# Interface mutations in a minibinder against a *Sediminitomix flava* glyoxalase

The starting design is a 69-residue minibinder, two helices joined by a long acidic loop, set against a largely helical surface of a glyoxalase from *Sediminitomix flava*. All structures and outcomes described here are predictions from a structural model, plausible but not verified by experiment.

Target sequence: MLDQRESIRPEIPRAVVRSNMTEAEQFQNKTLRPIAKMQHSLLIAVFQDYLEKKKHVVYHLSEKIFNEYLENTFAKDIAFRSHLKGLIIGHFTMEEYSFYISNNSEINKRITNLLKERLRSSREEFVK

Starting binder sequence: NKREEAEAIAEEALKVMDKMAPDGDDDDDGDGDGDDDDDEANAALAAELSPLQDRLYDLIHEIEEEEEQ

Here is the predicted structure of the unmutated complex.
Amino acid sequence: MLDQRESIRPEIPRAVVRSNMTEAEQFQNKTLRPIAKMQHSLLIAVFQDYLEKKKHVVYHLSEKIFNEYLENTFAKDIAFRSHLKGLIIGHFTMEEYSFYISNNSEINKRITNLLKERLRSSREEFVK
Amino acid sequence: NKREEAEAIAEEALKVMDKMAPDGDDDDDGDGDGDDDDDEANAALAAELSPLQDRLYDLIHEIEEEEEQ
Repeated sequence: MLDQRESIRPEIPRAVVRSNMTEAEQFQNKTLRPIAKMQHSLLIAVFQDYLEKKKHVVYHLSEKIFNEYLENTFAKDIAFRSHLKGLIIGHFTMEEYSFYISNNSEINKRITNLLKERLRSSREEFVK
Repeated sequence: NKREEAEAIAEEALKVMDKMAPDGDDDDDGDGDGDDDDDEANAALAAELSPLQDRLYDLIHEIEEEEEQ
């Protein structure tokens, strides 16, 4: 039976899936990238609220400082990192979740990196 | 100027944050018993970090007020 969760995901033209990729790379391009794009506005809103509650005003400073704070936040605030990962994992089909728990460490690293890069590339959305 | 001071304070705060052990349990973390030495070290670092963050917050607020003129 087709899982409706997949039907709402955007297409990512540059995230091609090829047979010579590892299973983790295929999962990233087929599953993680579409979900991260779908969740973009929510991820921005969640991070904005986080910055506001922590009184972090890094988005007013240089790109270098912003990027360093982002790296430190993801490395040090495990609860926040887990919260953001939940926004991605919550959209998995049961088949995708089964793959995830069989490849936990690798997929967690890929999710974290995608989240960081999406927020990093969105710095201008926070300076307004 | 105030913006250069804010960046210097931010860099100092980042150095303190970099010394801290991760805050919270990862679901891969074994027993979650916590290392009491890490908790005390993190508390001391948090106490060092707090005034830097407060100063940075105030300074950025002052910069924003000046730029609104």

On the binder's first helix, Ala10, Glu11, Leu14 and Met17 cover the target's Ile65, Glu68, Tyr69 and Asn72. The loop forms backbone hydrogen bonds with target Lys76 and Ile78 and a salt bridge with target Arg81. On the second helix, Tyr57, Ile60 and Glu64 meet the target segment from Lys55 to Leu61.

## 1. E11R + D23S + D29E

E11R + D23S + D29E ranks higher than the start and becomes the running best. Binder position 11 loses its salt bridge to target Lys64 and its packing against Ile65. In the loop, Ser23 keeps the hydrogen bonds to target Lys76 and Ile78, which need only its backbone, while Glu29 grazes the target. Reducing the binder's negative charge may help, but no mutation is isolated.

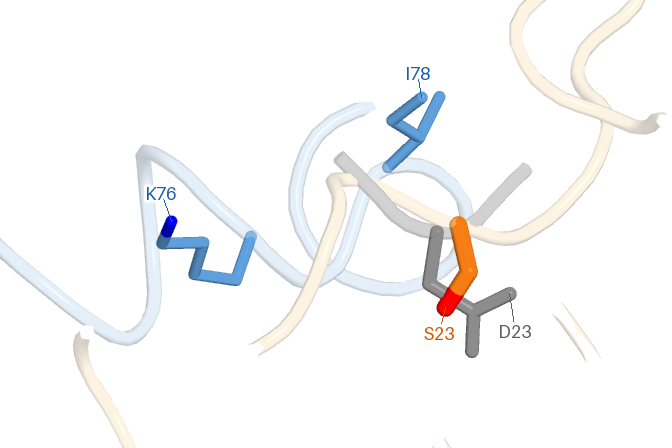
D23S beside target Lys76 and Ile78, with the old side chain gray, the new one orange and target residues blue. In every panel, a dashed line is a polar contact in that particular model; only those that persist from model to model count as bonds in the text.

## 2. P22K + G24D + E64L

P22K + G24D + E64L ranks lower and is dropped. In the running best, binder Pro22 rests against target Lys76 and Ile78, Gly24 brushes Ile78 and Ala79, and Glu64 has no stable partner. The mutant cannot be placed reliably. Replacing a rigid proline and a flexible glycine may disturb the backbone around binder Ser23.

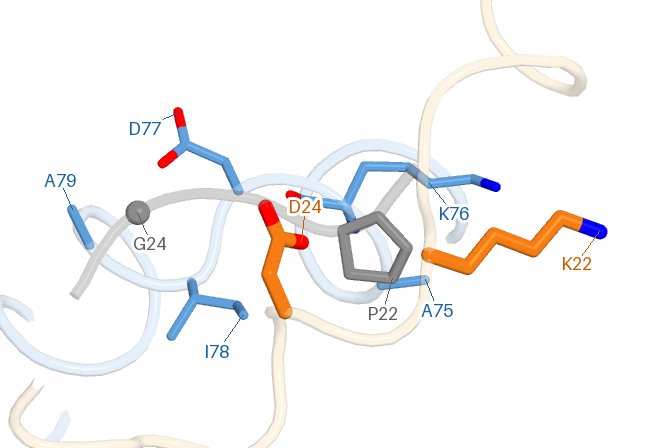
P22K and G24D, laid onto the earlier design's pose, near target Lys76, Ile78 and Ala79.

## 3. G24D + Q53R

With G24D + Q53R, the design ranks far lower. Binder Gln53 previously lay against target His56, but the mutant's placement is uncertain. Arginine could be repelled by the target's nearby Lys54 and Lys55, or the loss of binder Gly24 could be responsible.

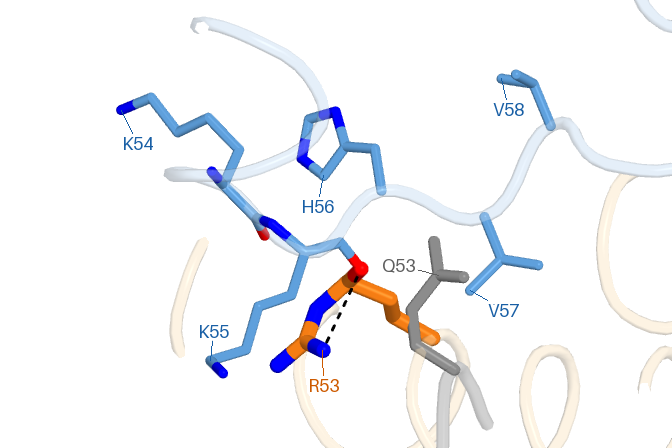
Q53R beside the target segment from Lys54 to Val58.

## 4. D18R + D25G

D18R + D25G ranks higher, and both mutations are carried forward. Binder Arg18 keeps the backbone hydrogen bond to target Lys76 and adds a salt bridge to target Glu68, which aspartate could not make. Gly25 remains peripheral, while binder Asp27 gains a salt bridge to target Arg81. Better charge pairing is a plausible cause, although the two mutations are not separated.

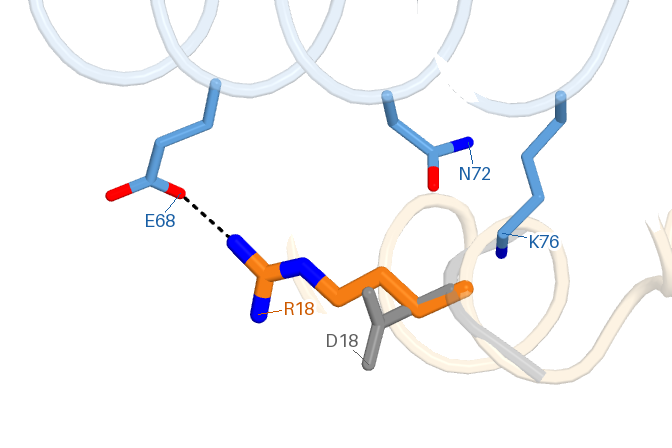
D18R with target Glu68, Asn72 and Lys76.

## 5. Q53Y

Q53Y alone ranks far higher and gives the new running best. Where glutamine only skimmed target residues 55 to 58, tyrosine packs against target His56 and Tyr69. Its broad ring probably covers this partly aromatic surface better than a flexible amide does. Binder Glu7 also gains a hydrogen bond to the backbone of target Ser62.

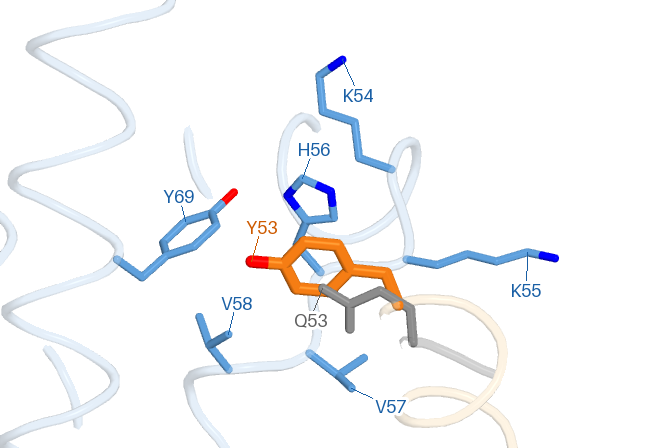
Q53Y among target residues including His56, Val57 and Tyr69.

## 6. E7M + R11I + L14T

The mutant E7M + R11I + L14T ranks far lower. Binder Met7 lies against target Leu61 and Ile65 but loses the hydrogen bond to Ser62. Ile11 scarcely reaches target Ile65, and Thr14 keeps target Glu68 while giving up leucine's contacts with Ile65 and Tyr69. Thinner packing may explain the drop, and threonine also suits a helix less well than leucine.

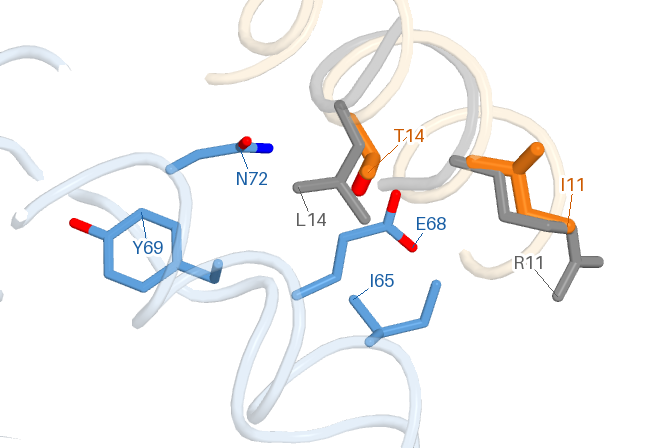
L14T and R11I facing target Ile65, Glu68, Tyr69 and Asn72.

## 7. D28K + D31M

D28K + D31M ranks about level with the running best and is not kept. Binder position 28 loses its salt bridge to target Lys85 and its contact with Asn108, while position 31 stays unengaged. These loop contacts appear dispensable.

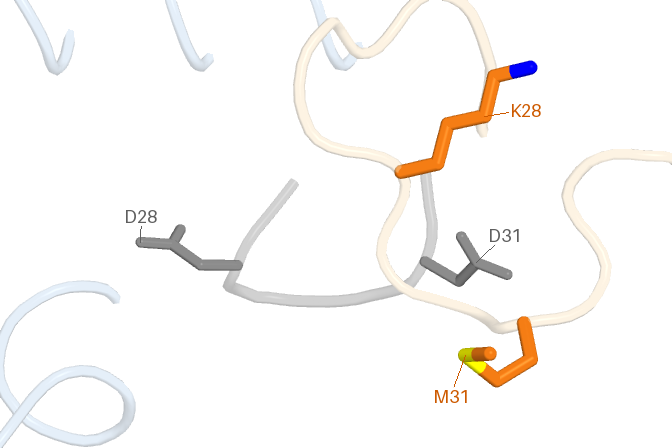
D28K and D31M, with the old binder laid onto the new pose.

## 8. D31V

D31V leaves the ranking essentially unchanged, so Asp31 stays. Neither side chain holds a target contact, and a salt bridge between binder Glu29 and target Arg81 disappears at no evident cost.

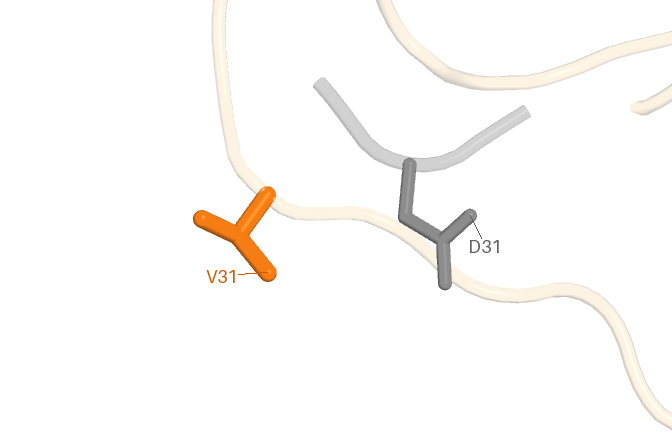
D31V, with the old binder superimposed on the new pose.

## 9. E7D + A10M + I60N

E7D + A10M + I60N ranks higher and takes over as the running best. Binder Asp7 keeps the bond to the backbone of target Ser62 and also bonds to its side chain. Where Ala10 reached only target Ile65, Met10 extends across the hydrophobic patch of Val57, Leu61, Ile65 and Tyr69. Binder Asn60 trades packing against target Val57 for a hydrogen bond to the His56 backbone and contact with Tyr59.

Any of these could contribute. Meanwhile, binder Leu14 shifts from target Ile65 and Tyr69 to Asn72, and binder Tyr53 leaves target His56.

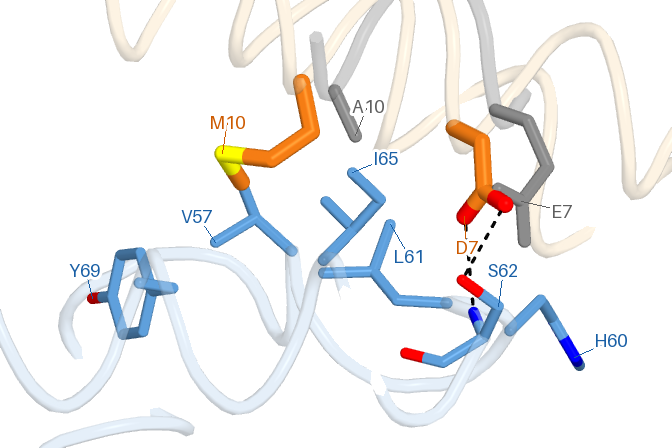
E7D and A10M with target Val57, Leu61, Ser62, Ile65 and Tyr69.

## 10. L14Y

L14Y ranks far lower. Binder Leu14 sits against target Glu68 and Asn72, and with tyrosine there the model finds no convincing arrangement. The ring may be too bulky to fit between the binder and target helices.

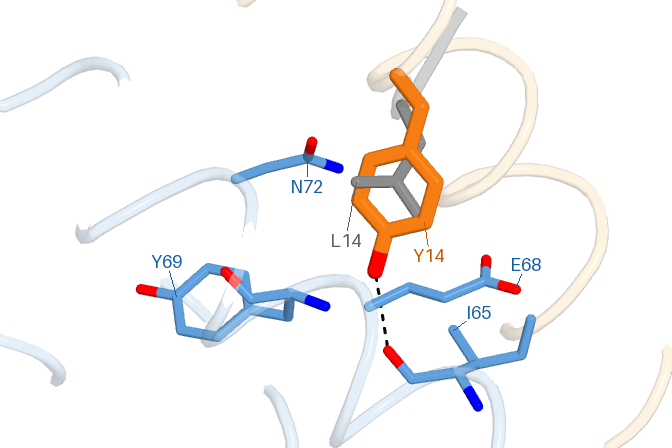
L14Y opposite target Ile65, Glu68, Tyr69 and Asn72.

## 11. D26N + D58V + H61Q

D26N + D58V + H61Q ranks about the same and is set aside. Binder position 26 still only brushes target Ile78, and positions 58 and 61 have no lasting contact before or after. New contacts from binder Asn60 and Glu64 to target His60 bring no net gain.

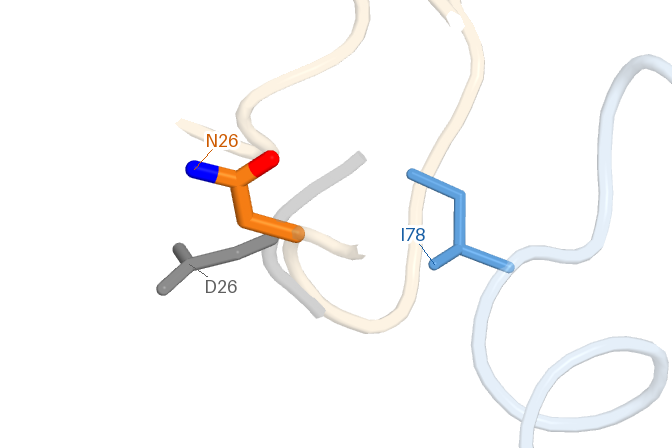
D26N beside target Ile78.

## 12. D28R + G30N + S50E

After D28R + G30N + S50E, the ranking hardly moves and the running best stands. Binder position 28 loses salt bridges to target Arg81 and Lys85, Glu50 gains one to target Lys55, and position 30 stays free. The effects may cancel, or each may be small.

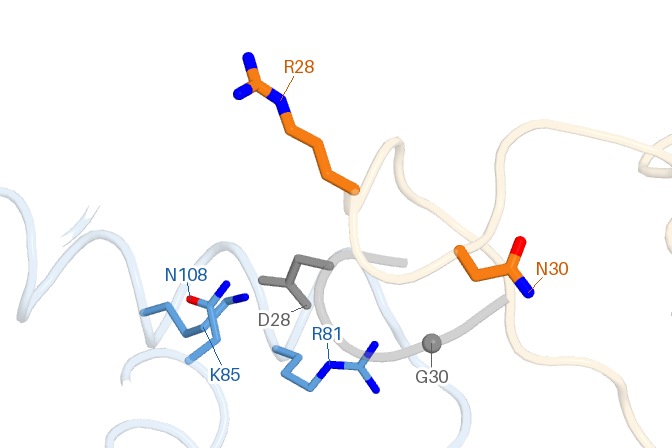
D28R and G30N near target Arg81, Lys85 and Asn108.

## 13. E4A + D37E + D39R

E4A + D37E + D39R ranks alongside the running best without replacing it. None of these positions engages the target. Binder Asp27 and Asp28 lose their salt bridges to the target's Arg81 and Lys85 patch, again suggesting that these pairs add little.

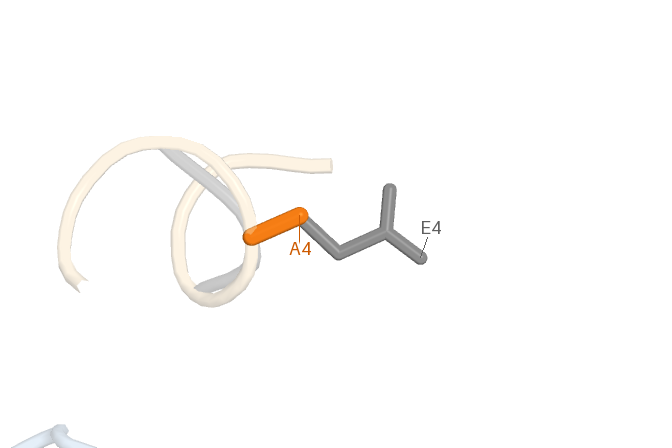
E4A, with no target residue close enough to draw.

## 14. D35T

D35T makes no appreciable difference to the ranking and is not retained. This binder loop position lacks a stable target partner as either aspartate or threonine.

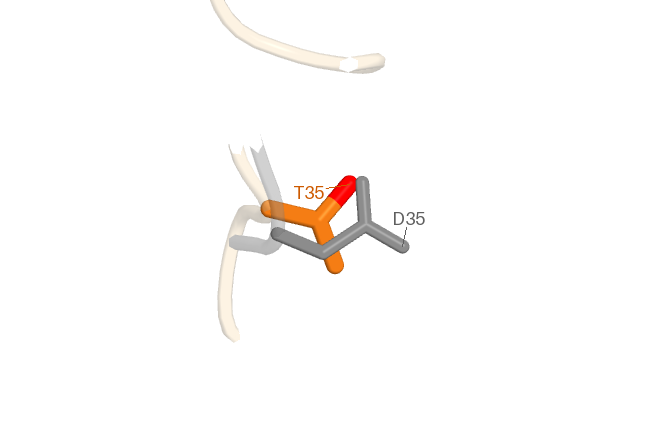
D35T, with no target residue in range.

## 15. S50E

On its own, S50E ranks about the same, and Ser50 remains. Neither side chain holds a contact here, so the salt bridge to target Lys55 in mutant 12 does not seem dependable.

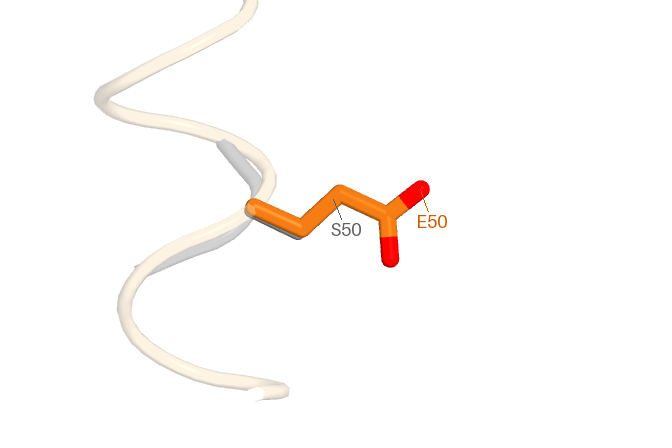
S50E, with no target residue near enough to show.

## 16. L14W

L14W ranks far lower. Leucine's packing against target Glu68 and Asn72 gives way to a complex that cannot be modelled with confidence. Together with L14Y, this suggests that binder position 14 has no room for a large aromatic group.

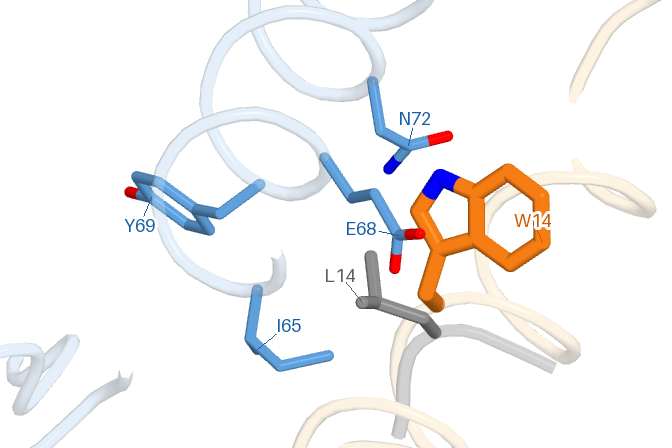
L14W opposite target Ile65, Glu68, Tyr69 and Asn72.

## 17. N1S + D33P

N1S + D33P ranks roughly level and is not adopted. The binder's amino terminus and this part of its loop make no persistent target contact in either design.

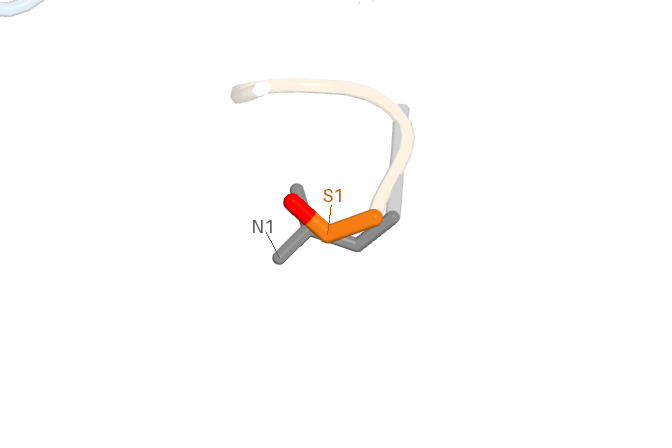
N1S, with no target residue close enough to appear.

## 18. D7N + G24D + D28N

D7N + G24D + D28N ranks far lower. Binder Asn7 still hydrogen-bonds to target Ser62, and Asp24 grazes target Ile78 and Ala79 as glycine did. Position 28 loses salt bridges that earlier seemed expendable, while binder Met10 and Tyr53 lose target Val57 and Lys54, respectively. These contacts do not clearly explain so large a drop. Every mutant containing G24D ranks lower, which casts suspicion on it, although it never appears alone.

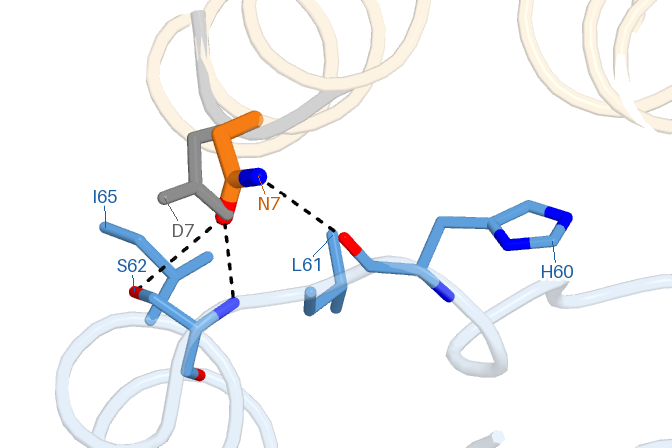
D7N with target His60, Leu61, Ser62 and Ile65.

## The best design and what the target favors

Mutant 9 is the best overall, carrying E7D + A10M + E11R + D18R + D23S + D25G + D29E + Q53Y + I60N. It ranks far higher than the start, and its interface is predicted with confidence.

Final binder sequence: NKREEADAIMREALKVMRKMAPSGGDDDEGDGDGDDDDDEANAALAAELSPLYDRLYDLNHEIEEEEEQ

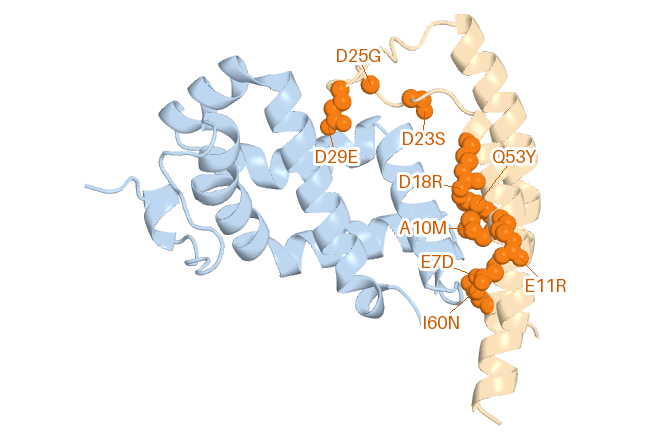
The final complex, with the target pale blue, the binder pale orange and side chains that differ from the start as orange spheres.

The predictions most clearly favor tyrosine at binder position 53, which in the final design lies against target Lys54 and Val57. They also favor keeping a medium-sized aliphatic residue, leucine, at position 14, with Met17 beside target Tyr69 and Asn72.

Other preferences rest on combined mutations: a short hydrogen-bond acceptor at binder position 7 for target Ser62, a long hydrophobic side chain at 10 for the patch around target Ile65, a positive charge at 18 for target Glu68, and an amide at 60 for the backbone of target His56.

In the loop, the predictions favor preserving Pro22 and Gly24 around the backbone bonds from position 23 to target Lys76 and Ile78. The sampled loop positions from 26 onward appear tolerant, even where salt bridges are lost. The changes that the model suggests avoiding are large aromatics at position 14 and, less certainly, threonine at 14, aspartate at 24 and arginine at 53.